A nanobody against a Streptomyces hotdog domain

The target was an A-factor biosynthesis hotdog domain-containing protein from an unclassified Streptomyces.

Target sequence: MDPADLRHPFLFDHETDHVPGMALLEAARQAVALRSAGRLVRPLGGRMTASHFTEHAPPAVVESAAYGRTAVFRFRQGGVVTAGGVLRYQ

Starting nanobody, numbered sequentially along the chain: QVQLVESGGGLVQAGGSLRLSCAASGSIFSILLAGWYRQAPGKQRELVATITDSGSTNYADSVKGRFTISRDNAKNTVYLQMNSLKPEDTAVYYCRHFVDTEYGLGDYWGQGTQVTVSS

Backbone model:
């Protein structure tokens, strides 16, 4: 699935599809912004890797931490890390 | 699991140099992000340097031009070359890595190595 297609309104089928990579990246961006109290909002770039598809259920938990102007994140679902990566900021 | 072990700390006179090493052991696919932190007595732990898997680096202002972070991916080892050391650099130095493993991504800390810079 092309990440660009994720911005189209009709691409939100929930029950049979995995969570798309762009949705995970946006969740990671929001989690880092929240955890950094608004200091790290707009990344300049990043990288994501996945060992599993992230399913729509049960709810995935995003975990994040900052290394200065770089943040790391990972998604955990049922105790298993499914995806994660690095976001770079100015 | 993954273990990070720092070495290379010790006592050095001001103006001297030390090289710290952080060896990562365990089942590792790659180190996505590596960093060095330090903690002086009575102070909060602070970030000193980072290096990405592409080799991009970042440094705290207090160490720019004096410290260099580097990595050897074949050995899963990250280095901190510390030159022109000052008494203010005295601290316990910790490595911290974000690592891709067979069990997923993990964020690990080393146990620390003491650096003492005498005047």
């Amino acid at each position: 699935m092309d990440p660009a297609d994720l911005r189209h309104p009709f691409l939100f089928d929930h029950e049979t599809d995995h969570v798309p990579g762009m949705a995970l990246l946006e969740a990671a961006r929001q989690a880092v912004a929240l955890r950094s109290a608004g200091r790290l909002v707009r990344p300049l770039g990043g990288r994501m890797t996945a060992s599993h598809f992230t399913e729509h259920a049960p709810p995935a938990v995003v975990e994040s931490a900052a290394y200065g102007r770089t943040a790391v994140f990972r998604f955990r679902q049922g105790g298993v890390v499914t995806a994660g990566g690095v976001l770079r900021y100015q | 699991q993954v273990q990070l072990v720092e070495s290379g700390g010790g006592l050095v006179q001001a103006g001297g140099s030390l090289r710290l090493s952080c060896a990562a052991s365990g089942s590792i696919f790659s180190i996505l992000l590596a960093g060095w932190y330090r903690q002086a007595p009575g102070k909060q732990r602070e970030l000193v340097a980072t290096i990405t898997d592409s080799g991009s680096t970042n440094y705290a202002d207090s160490v720019k031009g004096r410290f260099t972070i580097s990595r050897d991916n074949a050995k899963n080892t990250v280095y901190l070359q510390m030159n022109s050391l000052k008494p203010e650099d005295t601290a316990v130095y910790y490595c911290r890595h974000f690592v891709d493993t067979e069990y997923g991504l993990g964020d690990y800390w080393g146990q620390g190595t003491q650096v003492t810079v005498s005047s």

All structures, and all judgments of whether a mutation helped or hurt binding, came from computation rather than measurement.

The first variant carried G35A and R96Q. Nanobody G35 grazed target Y67, while R96, in CDR3, packed against that tyrosine and hydrogen-bonded to the backbone of target A66. Predicted binding was much weaker, and no reliable pose emerged. The shorter glutamine may have been unable to supply arginine's contacts, though the added methyl at position 35 could also have interfered.

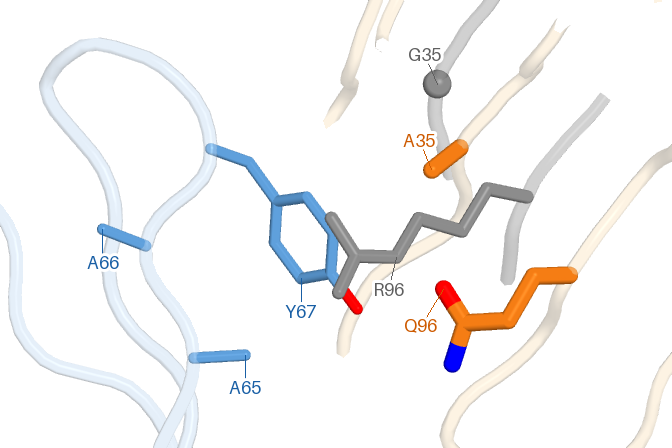
R96Q and G35A near target A65, A66 and Y67, with old side chains gray, new ones orange and target residues blue. Each close-up shows one of several predicted models, with close polar atoms joined by dashes; the text goes by what most predictions agree on, which may be fewer bonds.

H97R, F98Y and G106E came next, all in CDR3. F98 lay against target V72 and G85 and made a backbone hydrogen bond to Y67; H97 and G106 only brushed target Y67 and R74, respectively. The calculation disfavored the variant and left its placement uncertain, so no single cause could be identified.

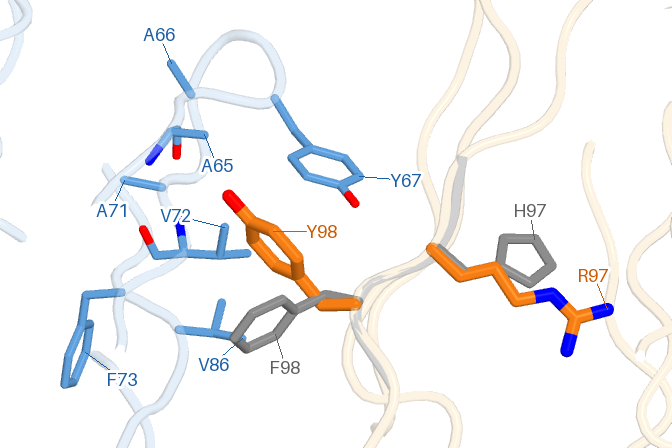
F98Y and H97R beside target Y67, V72 and F73.

Another variant combined A34S, S54I and D107L. Of the original residues, only D107 had steady contacts, packing on target Y67 and hydrogen-bonding to it. The combination was predicted to be neutral, and the starting design remained the running best. The pose differed, however, with L107 against target H18, P20 and F53, so the result did not show that leucine suited the original site.

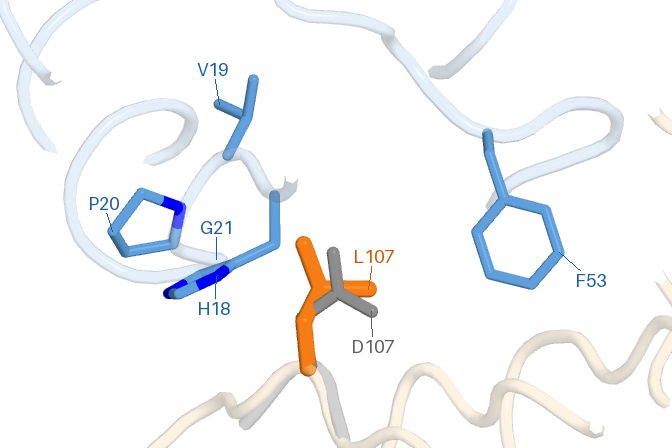
D107L with target H18, P20 and F53.

L33S, D100E and D107E altered the same aspartate, along with L33, which packed from CDR1 on target Y67, T70 and V72, and D100, which skimmed target T49. This variant was expected to be a far weaker binder and had no dependable pose. Serine probably offered too little nonpolar surface, and the longer acid at 107 may have misplaced a hydrogen bond.

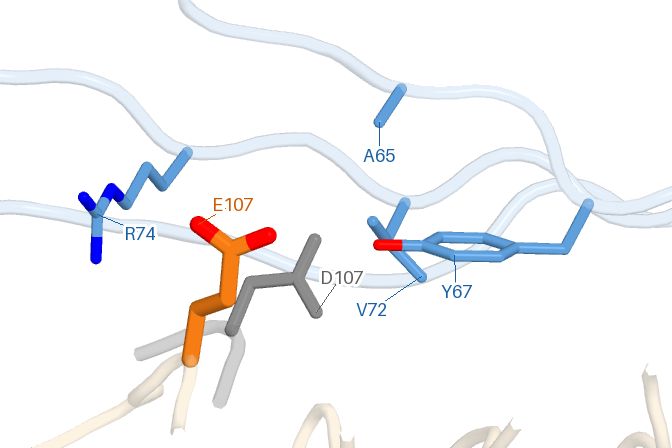
D107E near target Y67, V72 and R74.

S54D, N58E and L105Y changed two CDR2 residues without steady contacts and a CDR3 leucine that packed on target T49 and G84 and bonded through its backbone to R74. Predicted binding was much stronger, and the variant became the running best. E58 packed on target G68 and R69, forming a salt bridge and a hydrogen bond to the R69 backbone. Y105 kept the backbone bond, hydrogen-bonded to target T49 and covered R74, A83 and G84. D54 only brushed target R47. Charge pairing and a broad, hydroxyl-bearing ring plausibly both contributed.

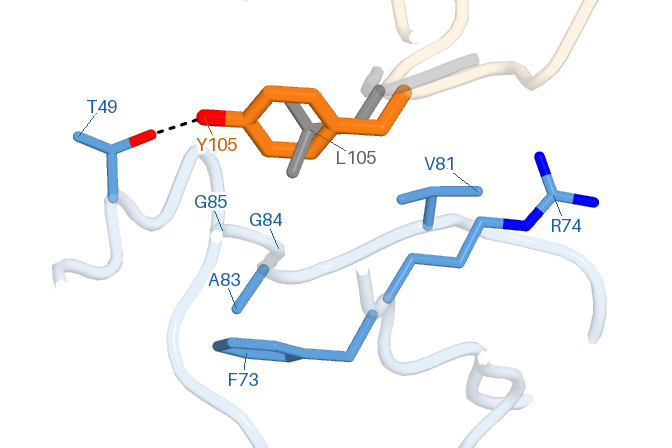
L105Y among target T49, R74, A83 and G84.

E58H and Y105P then replaced the glutamate paired with target R69 and the tyrosine spanning T49 and R74. The variant was predicted to bind more weakly. In a different pose, H58 had no steady partner and P105 lay by target G21, M22, L25 and M48. Histidine lacks the negative charge, and proline lacks both the aromatic ring and a backbone NH, so either could have unsettled the earlier arrangement.

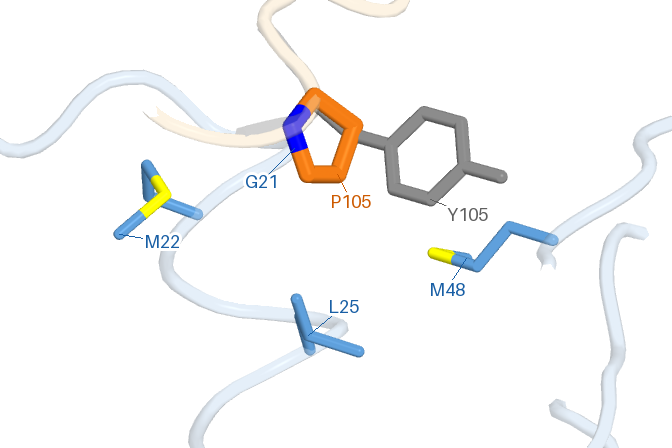
Y105P with target G21, M22, L25 and M48.

R96E and G104R reversed the charge of the residue contacting target A66 and Y67 and enlarged a glycine that grazed target V81. The pair was predicted to be strongly deleterious, with no credible pose. Glutamate cannot donate a hydrogen bond to a backbone carbonyl as arginine can, and losing glycine may also have strained CDR3.

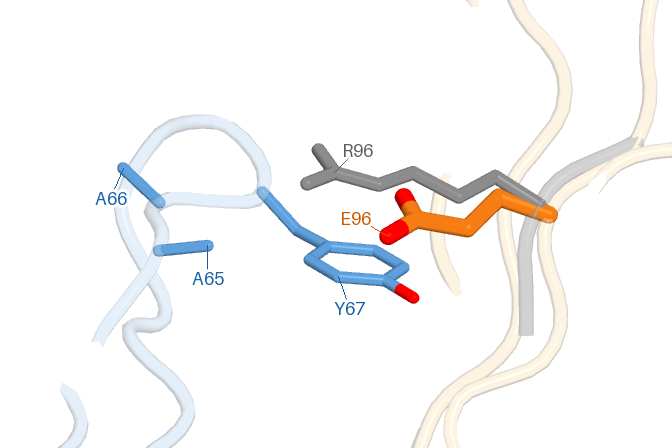
R96E beside target A65, A66 and Y67.

T50Y and F98Y placed tyrosines where T50 packed on target Y67 and F98 engaged Y67 and V72. The calculation strongly disfavored them. Y50 packed on target Y67 and T70 and hydrogen-bonded to T70 and the Y67 and R69 backbones, while Y98 reached the F73 backbone. Yet nanobody E58 lost its hold on target G68 and the R69 backbone, and H97 lost a backbone bond to Y67. The new bonds apparently did not repay the disturbance.

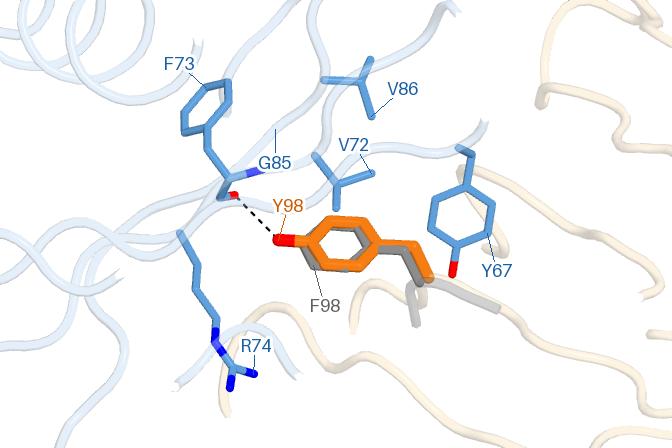
F98Y amid target Y67, V72, F73 and G85.

L33V and F98R changed two nonpolar residues that both rested on target V72 and contacted Y67. Predicted binding was far weaker, and the nanobody could not be placed reliably. A charged arginine seemed ill suited to this nonpolar patch, although the variant did not separate its effect from that of valine.

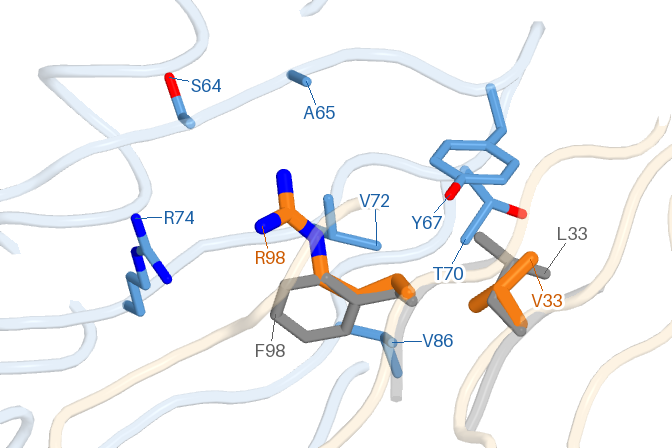
F98R and L33V near target Y67, T70 and V72.

F98L and G106Y again altered the ring on target V72, together with the glycine skimming R74. The variant was expected to be a weaker binder. Its pose shifted: L98 kept the backbone bond but packed on target A65, and Y106 found no steady partner. Nanobody D54 gained a salt bridge to target R47, while E58 lost its packing on G68 and R69. Nonpolar character alone may not have replaced phenylalanine's shape.

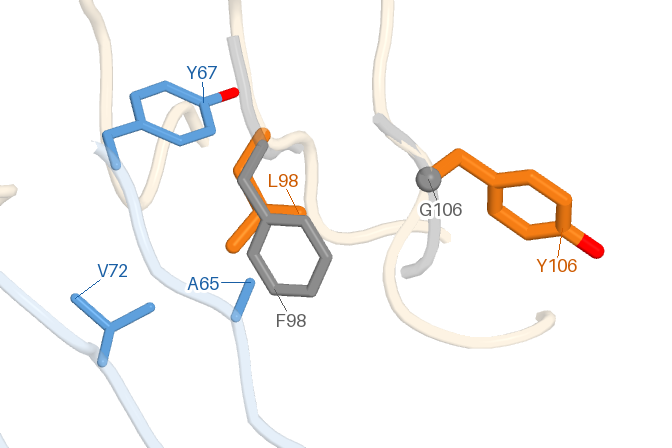
F98L and G106Y with target A65, Y67 and V72.

D54Y and G104F put aromatic rings at positions that only lightly touched target R47 and V81, respectively. This variant was predicted to bind much more weakly and yielded no trustworthy pose. Such faint contacts explained little; the loss of an acid near arginine, or of a flexible glycine, might have mattered.

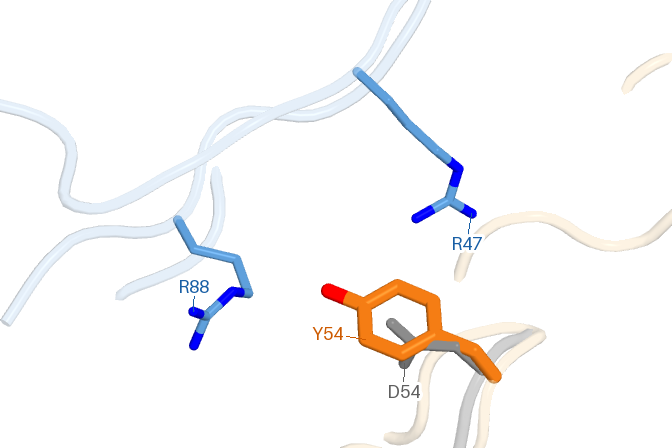
D54Y near target R47 and R88.

In CDR1, L32D and L33V replaced a leucine grazing target R47 and its neighbor on Y67, T70 and V72. The calculation favored the pair, which became the running best. D32 formed a salt bridge with R47, V33 preserved the packing, and nanobody Y37 gained a hydrogen bond to the target A66 backbone. Charge complementarity probably helped. Valine's acceptance here also pointed to F98R as the likelier liability in the earlier pairing.

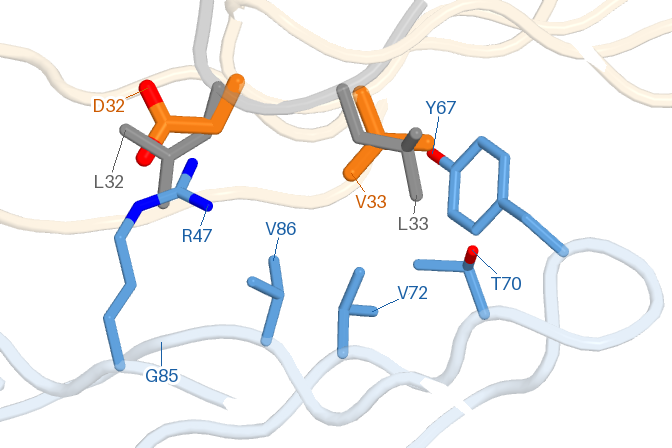
L32D and L33V with target R47, Y67, T70 and V72.

A34F, V99A and E102R involved residues with little direct role: A34 brushed target Y67, and the others had no steady contacts. The set was predicted to be beneficial and was carried forward as the running best. The new side chains added no contacts, but nanobody I31 now packed on target R47, M48 and T49, while the D32 salt bridge disappeared. An indirect adjustment of the loops was possible; the contacts did not reveal which mutation was responsible.

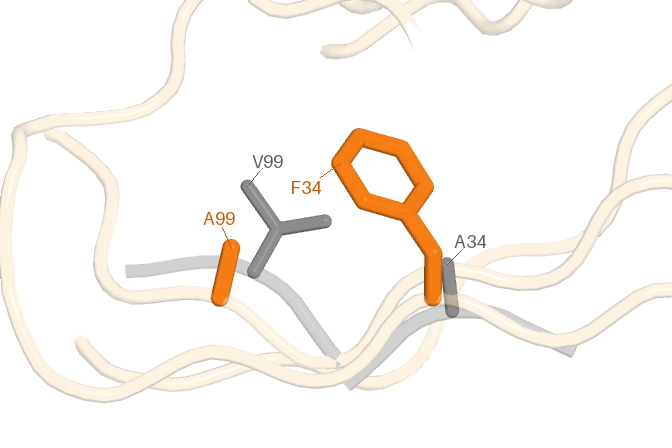
A34F and V99A, with no target residue close enough to be drawn.

T50V and T52Y changed CDR2 threonines that packed on target Y67 and grazed T70, respectively. Predicted binding was much weaker. V50 retained its contact and Y52 packed on T70, but nanobody I31, Y37 and E58 lost contacts with target T49, A66 and G68, respectively. The bulky ring or the missing hydroxyl at 50 may have nudged the surfaces out of register.

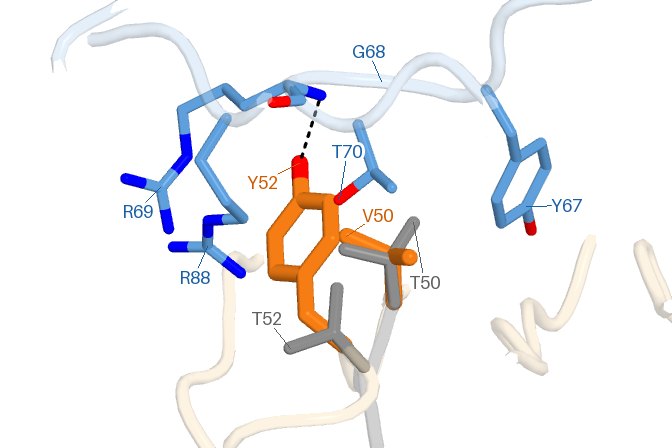
T50V and T52Y beside target Y67, G68, R69 and T70.

V33W, H97K and Y105T affected the valine on target Y67 and V72, the histidine whose backbone bonded to Y67, and the tyrosine spanning T49, R74, A83 and G84. The calculation strongly disfavored the variant and found no convincing pose. Tryptophan may have crowded its site, while threonine could hardly cover the same surface as tyrosine.

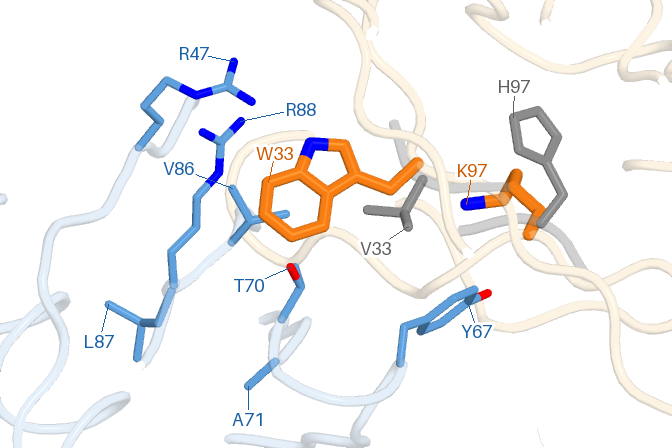
V33W and H97K near target R47, Y67, T70 and V86.

T50V, E58Y and G104R altered the residues contacting target Y67, R69 and V81, respectively. The result was expected to be a much weaker binder, with its pose unresolved. Losing the salt bridge to R69 was a plausible cause, though both other mutations had also appeared in disfavored variants.

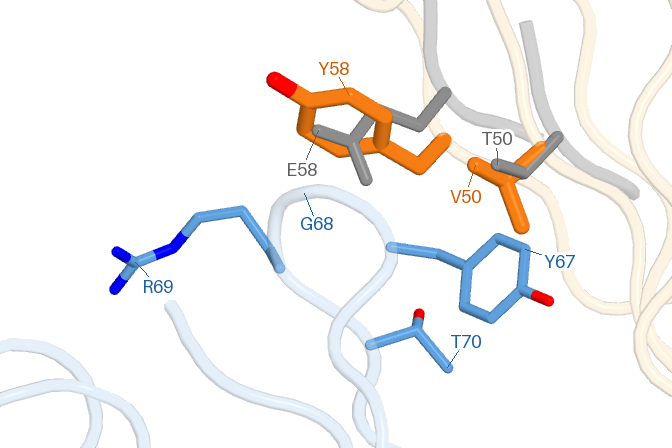
E58Y and T50V near target Y67, G68, R69 and T70.

The best design overall carried L32D, L33V, A34F, S54D, N58E, V99A, E102R and L105Y. It had a confidently modelled interface and was predicted to bind far more tightly than the start.

Final nanobody: QVQLVESGGGLVQAGGSLRLSCAASGSIFSIDVFGWYRQAPGKQRELVATITDDGSTEYADSVKGRFTISRDNAKNTVYLQMNSLKPEDTAVYYCRHFADTRYGYGDYWGQGTQVTVSS

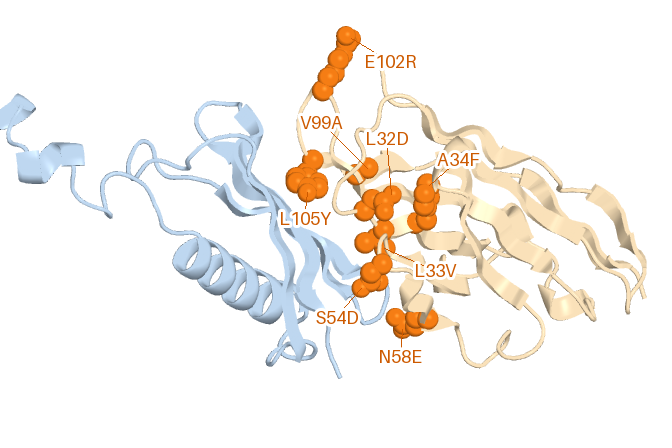
The final complex, with the target pale blue, the nanobody pale orange and side chains differing from the start shown as orange spheres.

The predictions favored a binder built around target Y67 and V72, with leucine or valine at nanobody position 33, threonine at 50 and phenylalanine at 98. R96 and Y37 hydrogen-bonded to the target A66 backbone, while D107 and the backbones of H97 and F98 bonded to Y67. Around this center, the favored design paired acids with target arginines, D53 with R47 and E58 with R69, laid Y105 across target R74, A83 and G84, and packed I31 on the strand from R47 to T49.

Variants that replaced R96, E58, F98 or Y105, put serine or tryptophan at 33, altered T50, or enlarged G104 or G106 were all disfavored. Because mutations always came in groups, these preferences remain inferences, but the predictions favored keeping the central contacts intact and adding complementary groups around them.